# Editing a minibinder against a Tox-REase-7 domain-containing protein

The target sequence, from a Tox-REase-7 domain-containing protein of Kineococcus aurantiacus: MTIGNQKRVLDGLTEFAVSEVKNVKHQDLTAQLLDNIKYAKDTGRRFDLYLRRGATVSGTLQKAISSGEVNLKWIPFT

The 71-residue starting binder: MMRFIRSAIADIRASSPGDARAVYDRRRAEYRRRAAALSSPRERDAFHEMWASVKYTFLVKTGEPSLNANQ

Computed backbone of the complex, before any changes:
Amino acid sequence: MTIGNQKRVLDGLTEFAVSEVKNVKHQDLTAQLLDNIKYAKDTGRRFDLYLRRGATVSGTLQKAISSGEVNLKWIPFT
Amino acid sequence: MMRFIRSAIADIRASSPGDARAVYDRRRAEYRRRAAALSSPRERDAFHEMWASVKYTFLVKTGEPSLNANQ
């Protein structure tokens, strides 16, 4: 017998991911993002970072993106 | 779910910058209720991804870089 998992979706958190949305022209690898990376790793989730199209990232953030620690995504419907 | 997202975006875009927070907070409460009612984790994840556009729309309206405006 399978009891349905009625897990509530929290703002910025799902069963699969933790996420952040930023409206910036350039994003550095900040302490906030490092906290999200750690939380994602500790809980078996991906970390999705939503940036507007054309935003640039620092070299350190690019390294985290390339390693898979941060999943860079573009804001949908823009 | 797409209609809800587009409606939330339209509401925020139509608001003044001074009213945008109240509009966002009202739509966020509706989002949370609708997301909690979905039975599928994949549907909740997809809805959550679409909600990113509503968050972004609010940040554009207010000129803020993030929802925690300490930056």

The site combined a target loop carrying D11, T14, E15 and F16 with a strand surface including V21, R46, Y50 and I75. The binder laid helix 3 across it, with helix 2 beside the loop and its tail near target K22 and N23. All structures and outcomes here were computed, and nothing was measured in a lab.

## Round 1: R34M/A35S/E49M

On helix 2, R34 had no stable contact and A35 rested against target V9. On helix 3, E49 lay against target Y50 and formed a salt bridge with K73. Swapped into the starting design, these edits boosted predicted binding, and the variant became the incumbent.

M34 and S35 made no lasting contact, while M49 only grazed target R46, Y50 and P76. Binder P41, D45 and H48 gained packing, so helix 3 may have seated better, but no single edit could be credited.

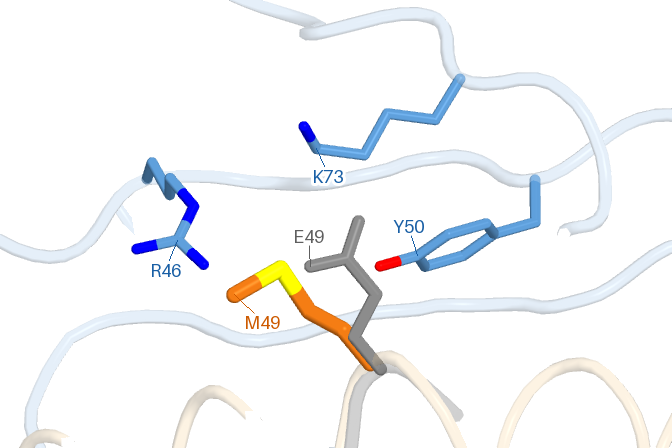
E49M beside target R46, Y50 and K73, with the old side chain gray, the new one orange and target residues blue. In every panel, a dashed line is a polar contact in that particular model; the discussion ignores those that don't recur across predictions.

## Round 2: Y24F

Y24, on helix 2, hydrogen-bonded to target D11. Under Y24F, predicted binding was far better, and the edit was carried forward.

Without the hydroxyl, F24 only brushed D11. Binder Y56 gained packing against target V21 and P76, and L59 gained a backbone hydrogen bond to target N23, while contacts with target F77 fell away. Giving up one hydrogen bond perhaps let the end of helix 3 settle more favorably.

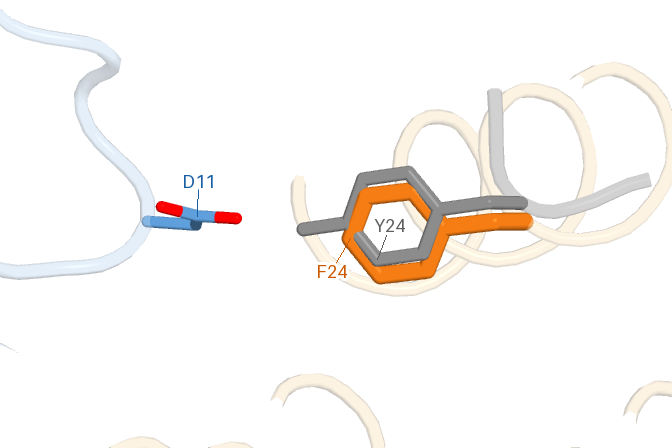
Y24F beside target D11.

## Round 3: Y56N/E64K/Q71R

Y56, on helix 3, nestled among target V21, N23, R52, I75 and P76. In the tail, the E64 backbone hydrogen-bonded to target N23, and Q71 to target E20. Next to the incumbent, this variant was predicted to bind far worse.

N56 reached only I75 and R71 lost the E20 bond, whereas K64 kept its backbone bond. Losing the broad aromatic ring was a plausible cause, though this round did not isolate it.

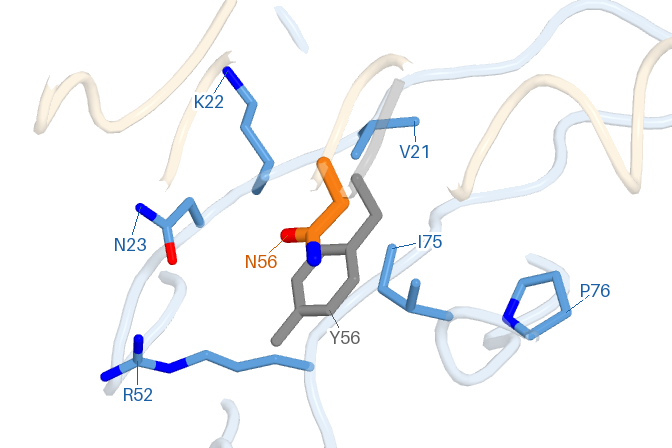
Y56N among target V21, K22, N23, R52, I75 and P76.

## Round 4: F24Y/K55Q/Y56N

F24 skimmed target D11, helix 3's K55 formed a salt bridge with D11 and lay against target V21, and Y56 covered the patch around target I75. Modelled binding after these edits was much weaker.

Y24 recovered its hydrogen bond, Q55 kept only V21, and N56 kept only I75. The variant undid a helpful edit while removing a charge pair and a ring, so all three changes may have contributed.

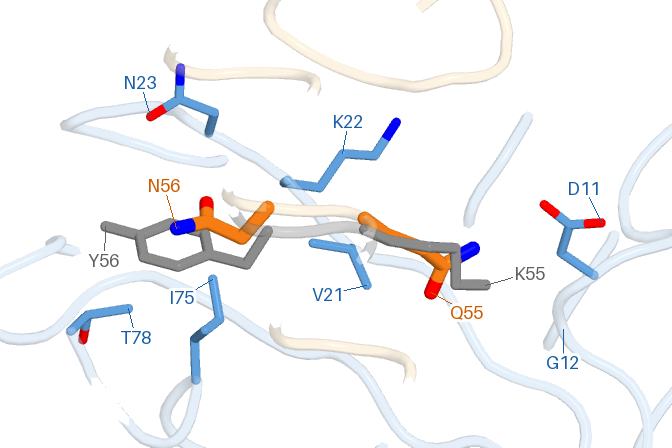
Y56N and K55Q with nearby target residues, including D11, V21, N23 and I75.

## Round 5: R42E

R42, early in helix 3, leaned on target F16. Swapped into the incumbent, R42E impaired predicted binding.

E42 still met F16, but farther along the helix, Y56 lost target P76 and L59 lost its bond to target N23. Contacts with target F77 returned. The charge reversal may have nudged the binder back toward its earlier seating.

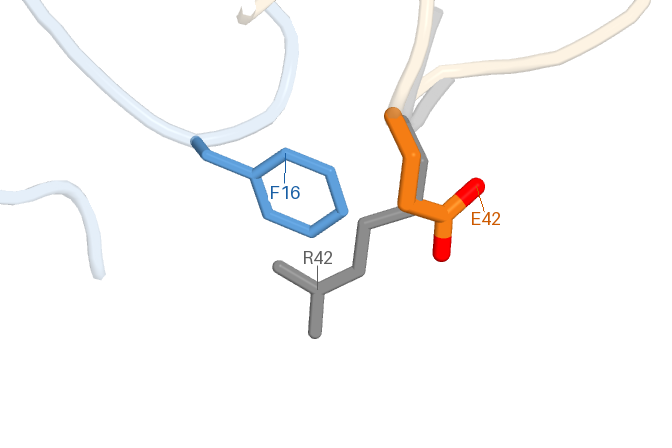
R42E beside target F16.

## Round 6: R32Y/K55I/Q71N

R32, on helix 2, grazed target L10, K55 paired with target D11, and Q71 bonded to target E20. Under these edits, computed binding was far worse.

Y32 packed against L10 and hydrogen-bonded to the D11 backbone, while N71 only brushed target Q32. I55 retained target V21 but not the salt bridge, and binder Y31 and W51 also lost their packing against D11. The new contacts apparently could not cover those losses.

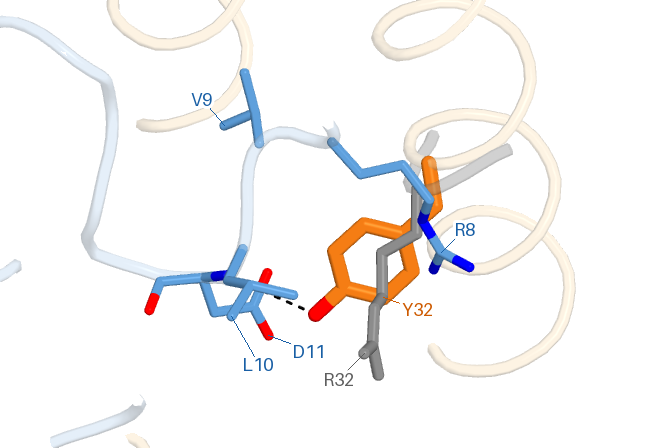
R32Y beside target R8, V9, L10 and D11.

## Round 7: F24H/R44Y/Y56D

F24 sat at the edge of target D11, R44 on helix 3 formed a salt bridge with target E15, and Y56 spanned target V21, I75 and their neighbors. Next to the incumbent, the variant was expected to bind far worse.

The binder could not be placed reliably, so there were no new contacts to read. Putting an acid on a partly nonpolar patch while removing a salt bridge could have been responsible.

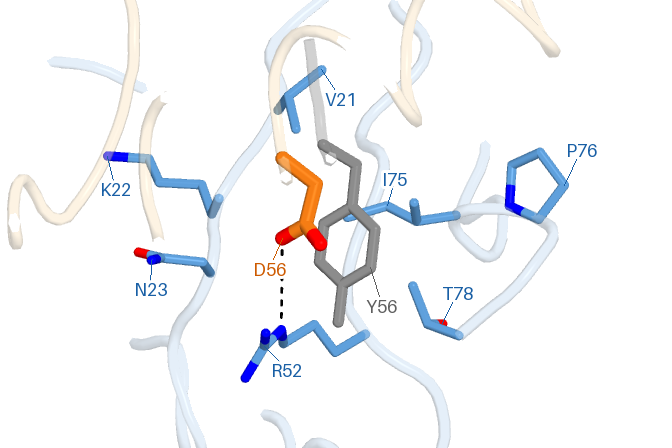
Y56D with target residues including V21, N23, R52 and I75.

## Round 8: R28F/G63A/Q71V

R28, on helix 2, lay against target D11. In the tail, G63 skimmed target N23 and Q71 bonded to target E20. Predicted binding after these edits was much weaker.

F28 still met D11, but A63 and V71 had no stable partners, and binder Y31 and W51 lost their packing against D11. Less positive charge near that aspartate, a stiffer tail or the missing E20 bond could each have mattered.

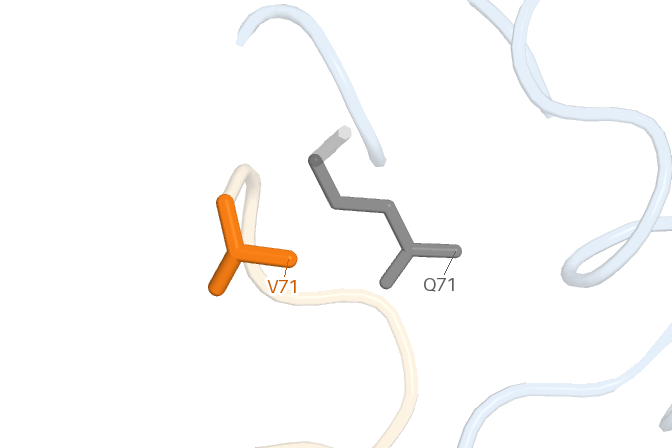
Q71V, with the old binder laid onto the new pose and no target residue close enough to draw.

## Round 9: Y56R

The Y56 ring contacted target V21, N23, R52, I75 and P76. Swapped into the incumbent alone, Y56R severely impaired predicted binding.

R56 retained only I75, just as asparagine had. Length was evidently no substitute for a flat ring, and a positive charge near target R52 may have added to the cost.

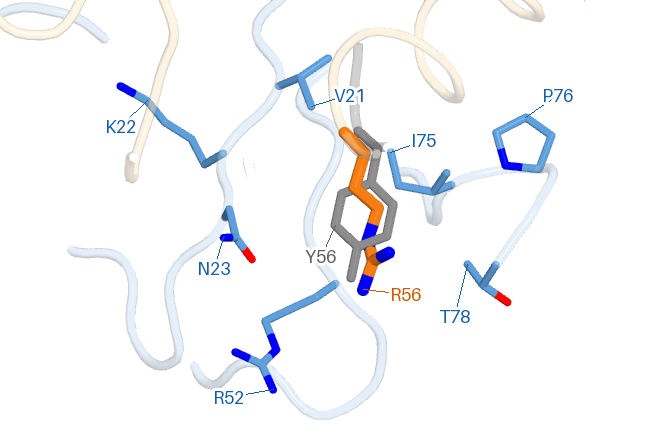
Y56R with target residues including V21, N23, R52, I75 and P76.

## Round 10: K55I

K55 packed against target V21 and D11, pairing its charge with the latter. Under K55I, modelled binding was far worse.

I55 kept only V21. Binder R32 picked up a salt bridge to D11, but Y31 lost its packing there and W51 its hydrogen bond. Lysine probably suited this spot because it offered both a greasy stem and a charged tip, and a charge supplied from elsewhere did not compensate.

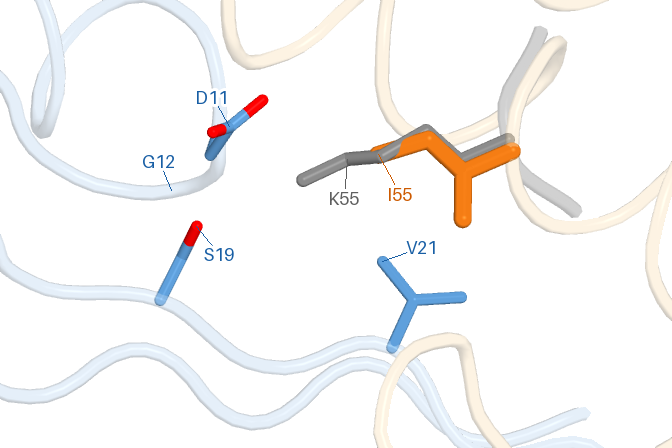
K55I beside target D11, G12, S19 and V21.

## Round 11: R32K/A37S/D45E

On helix 2, R32 brushed target L10 and A37 had no lasting contact. D45, on helix 3, hydrogen-bonded to target T14, lay against F16 and formed a salt bridge with R46. Next to the incumbent, this variant was predicted to bind far worse.

K32 packed against L10 and S37 stayed clear. E45 kept all three partners but brought its charge close to target D48, and neighboring binder residues lost packing. Repulsion from the longer acid was a reasonable explanation, though it was never tested alone.

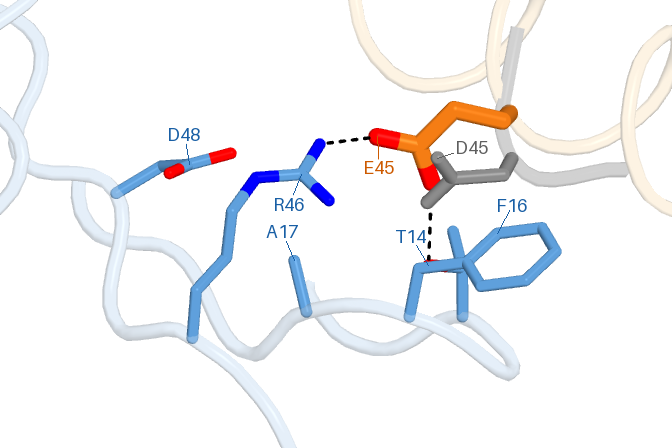
D45E among target T14, F16, A17, R46 and D48.

## Round 12: Y31L

Y31, on helix 2, rested against target D11. Computed binding after Y31L was weaker.

L31 hardly reached D11, and binder H48 traded its contacts with target G12 and S19 for new ones with D11. The smaller side chain probably supported the target loop less well.

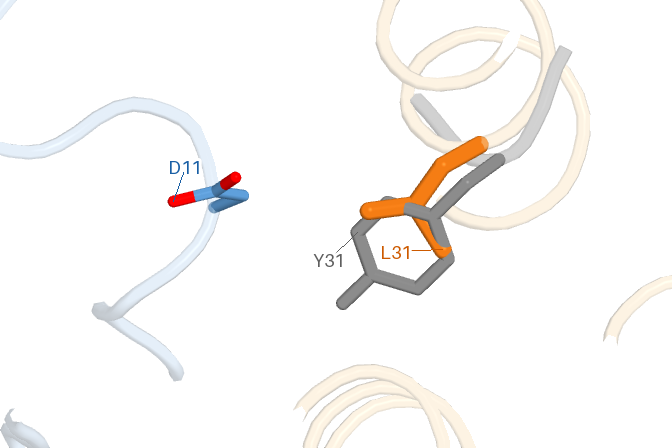
Y31L beside target D11.

## Round 13: L59F/G63E/S66A

L59, late in helix 3, packed against target V21 and N23 and bonded to N23 through its backbone. G63 grazed the same asparagine, and S66 touched target K22. Swapped into the incumbent, the edits greatly impaired predicted binding.

No trustworthy arrangement of the complex emerged. Two larger side chains may have crowded the area around N23, but there were no contacts to confirm it.

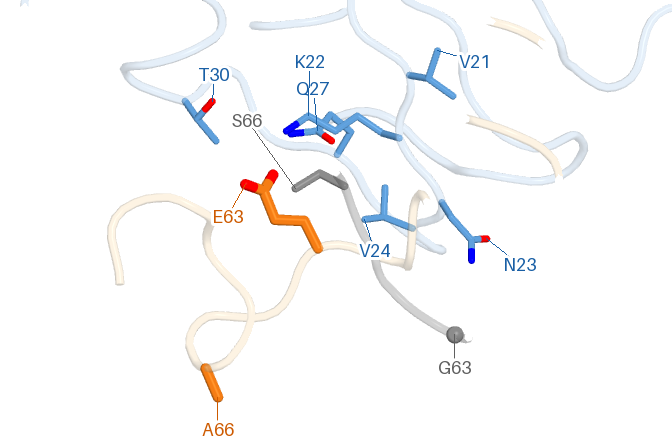
G63E and S66A near target V21, K22, N23 and V24, with the variant laid onto the earlier design's pose.

## Round 14: Y31Q

The incumbent's Y31 flanked target D11. Under Y31Q, predicted binding was far worse.

Q31 made no stable contact, and binder R28 and W51 also lost their packing against D11. Together with the milder penalty for leucine, this suggested that hydrophobic bulk, ideally a ring, helped organize the side chains around that aspartate.

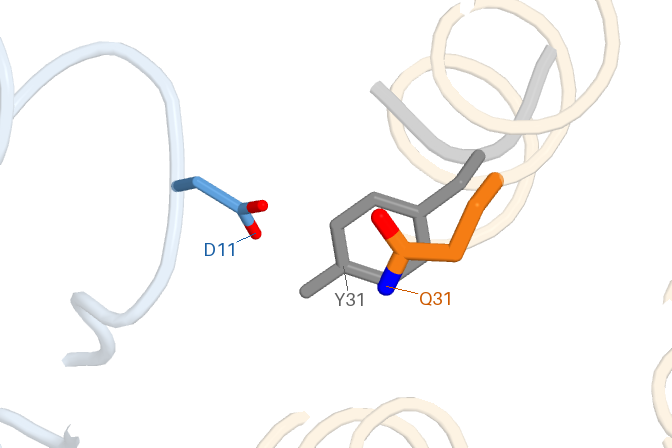
Y31Q beside target D11.

## Round 15: R32E

R32 made only glancing contact with target L10. Next to the incumbent, the R32E variant was expected to bind worse.

E32 lightly touched target D11, so like charges may have repelled. Contacts along helix 3 with target F16, P76 and N23 also thinned.

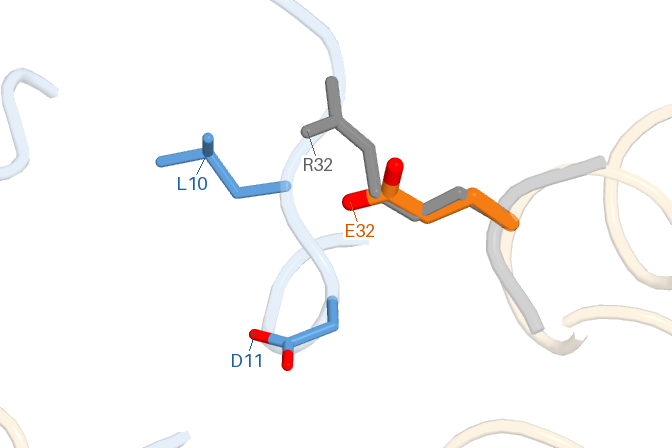
R32E beside target L10 and D11.

## Round 16: L59K

L59 lay against target V21 and N23, with a backbone bond to the latter. Modelled binding after L59K was much weaker.

K59 kept only V21, and the binder shifted. Y56 lost target V21 and P76, and P65 lost its backbone pairing with N23. A compact nonpolar side chain seemed to hold both the helix end and the tail in register.

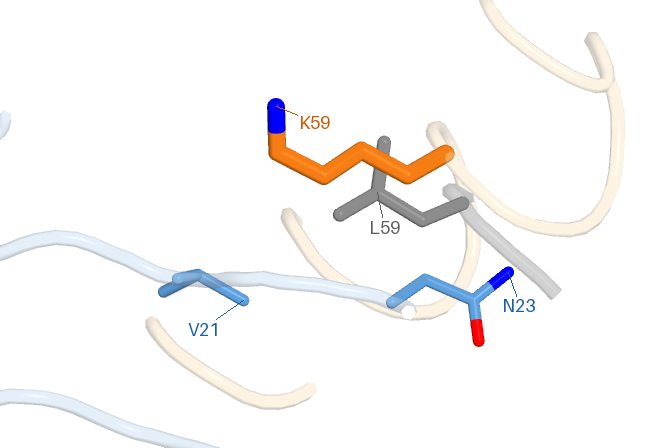
L59K beside target V21 and N23.

## Round 17: R32V/R42M/Q71N

R32 skimmed target L10, R42 leaned on target F16, and Q71 bonded to target E20. Swapped into the incumbent, these edits impaired predicted binding.

V32 and M42 kept similar contacts, but the shorter N71 lost E20. Binder Y56 also lost target P76, and L59 its bond to target N23. Either the missing tail bond or the removal of two positive charges could have been responsible.

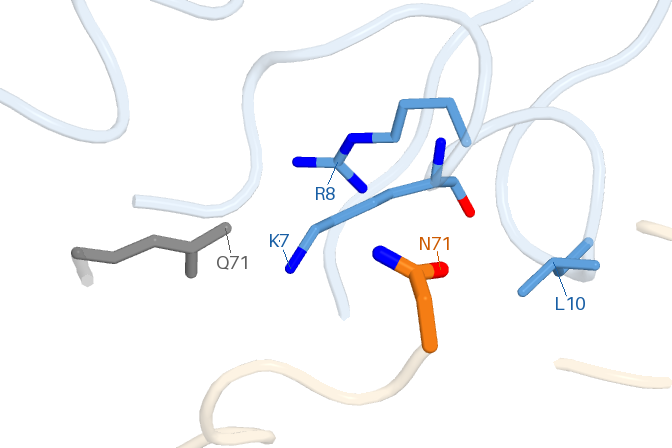
Q71N with target K7, R8 and L10, the old binder laid onto the new pose.

## The best design and what the target favored

The best design came from round 2 and carried Y24F/R34M/A35S/E49M. Its interface was modelled with confidence, and it was predicted to bind far better than the start.

Its sequence: MMRFIRSAIADIRASSPGDARAVFDRRRAEYRRMSAALSSPRERDAFHMMWASVKYTFLVKTGEPSLNANQ

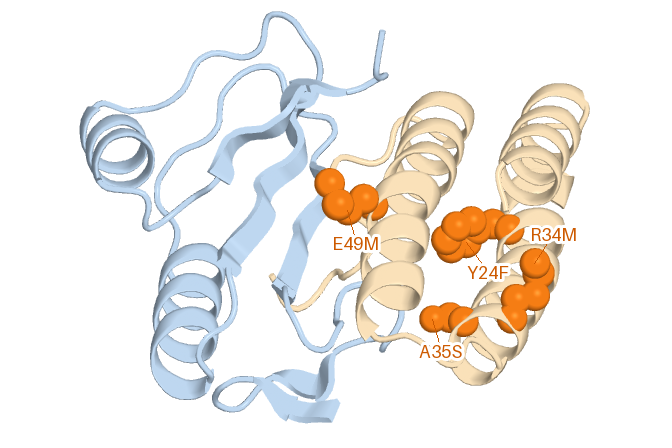
The whole final complex, with the target pale blue, the binder pale orange and side chains that differ from the start as orange spheres.

The predictions favored three anchors on helix 3: tyrosine at 56 to cover the patch around target V21 and I75, lysine at 55 to pair with target D11, and leucine at 59 against target V21 and N23. On helix 2, they preferred an aromatic ring at 31 and phenylalanine over tyrosine at 24, with binder R28 and W51 completing the surroundings of D11. Arginine was preferred to glutamate at both 32 and 42.

Other polar contacts featured in the best model but were never tested singly: binder D45 with target T14 and R46, R44 with target E15, H48 with target S19, and Q71 with target E20.

The predictions argued against replacing the rings at 31 or 56, removing the charge at 55, or adding one at 59. More tentatively, they disfavored a longer acid at 45 and extra bulk near target N23.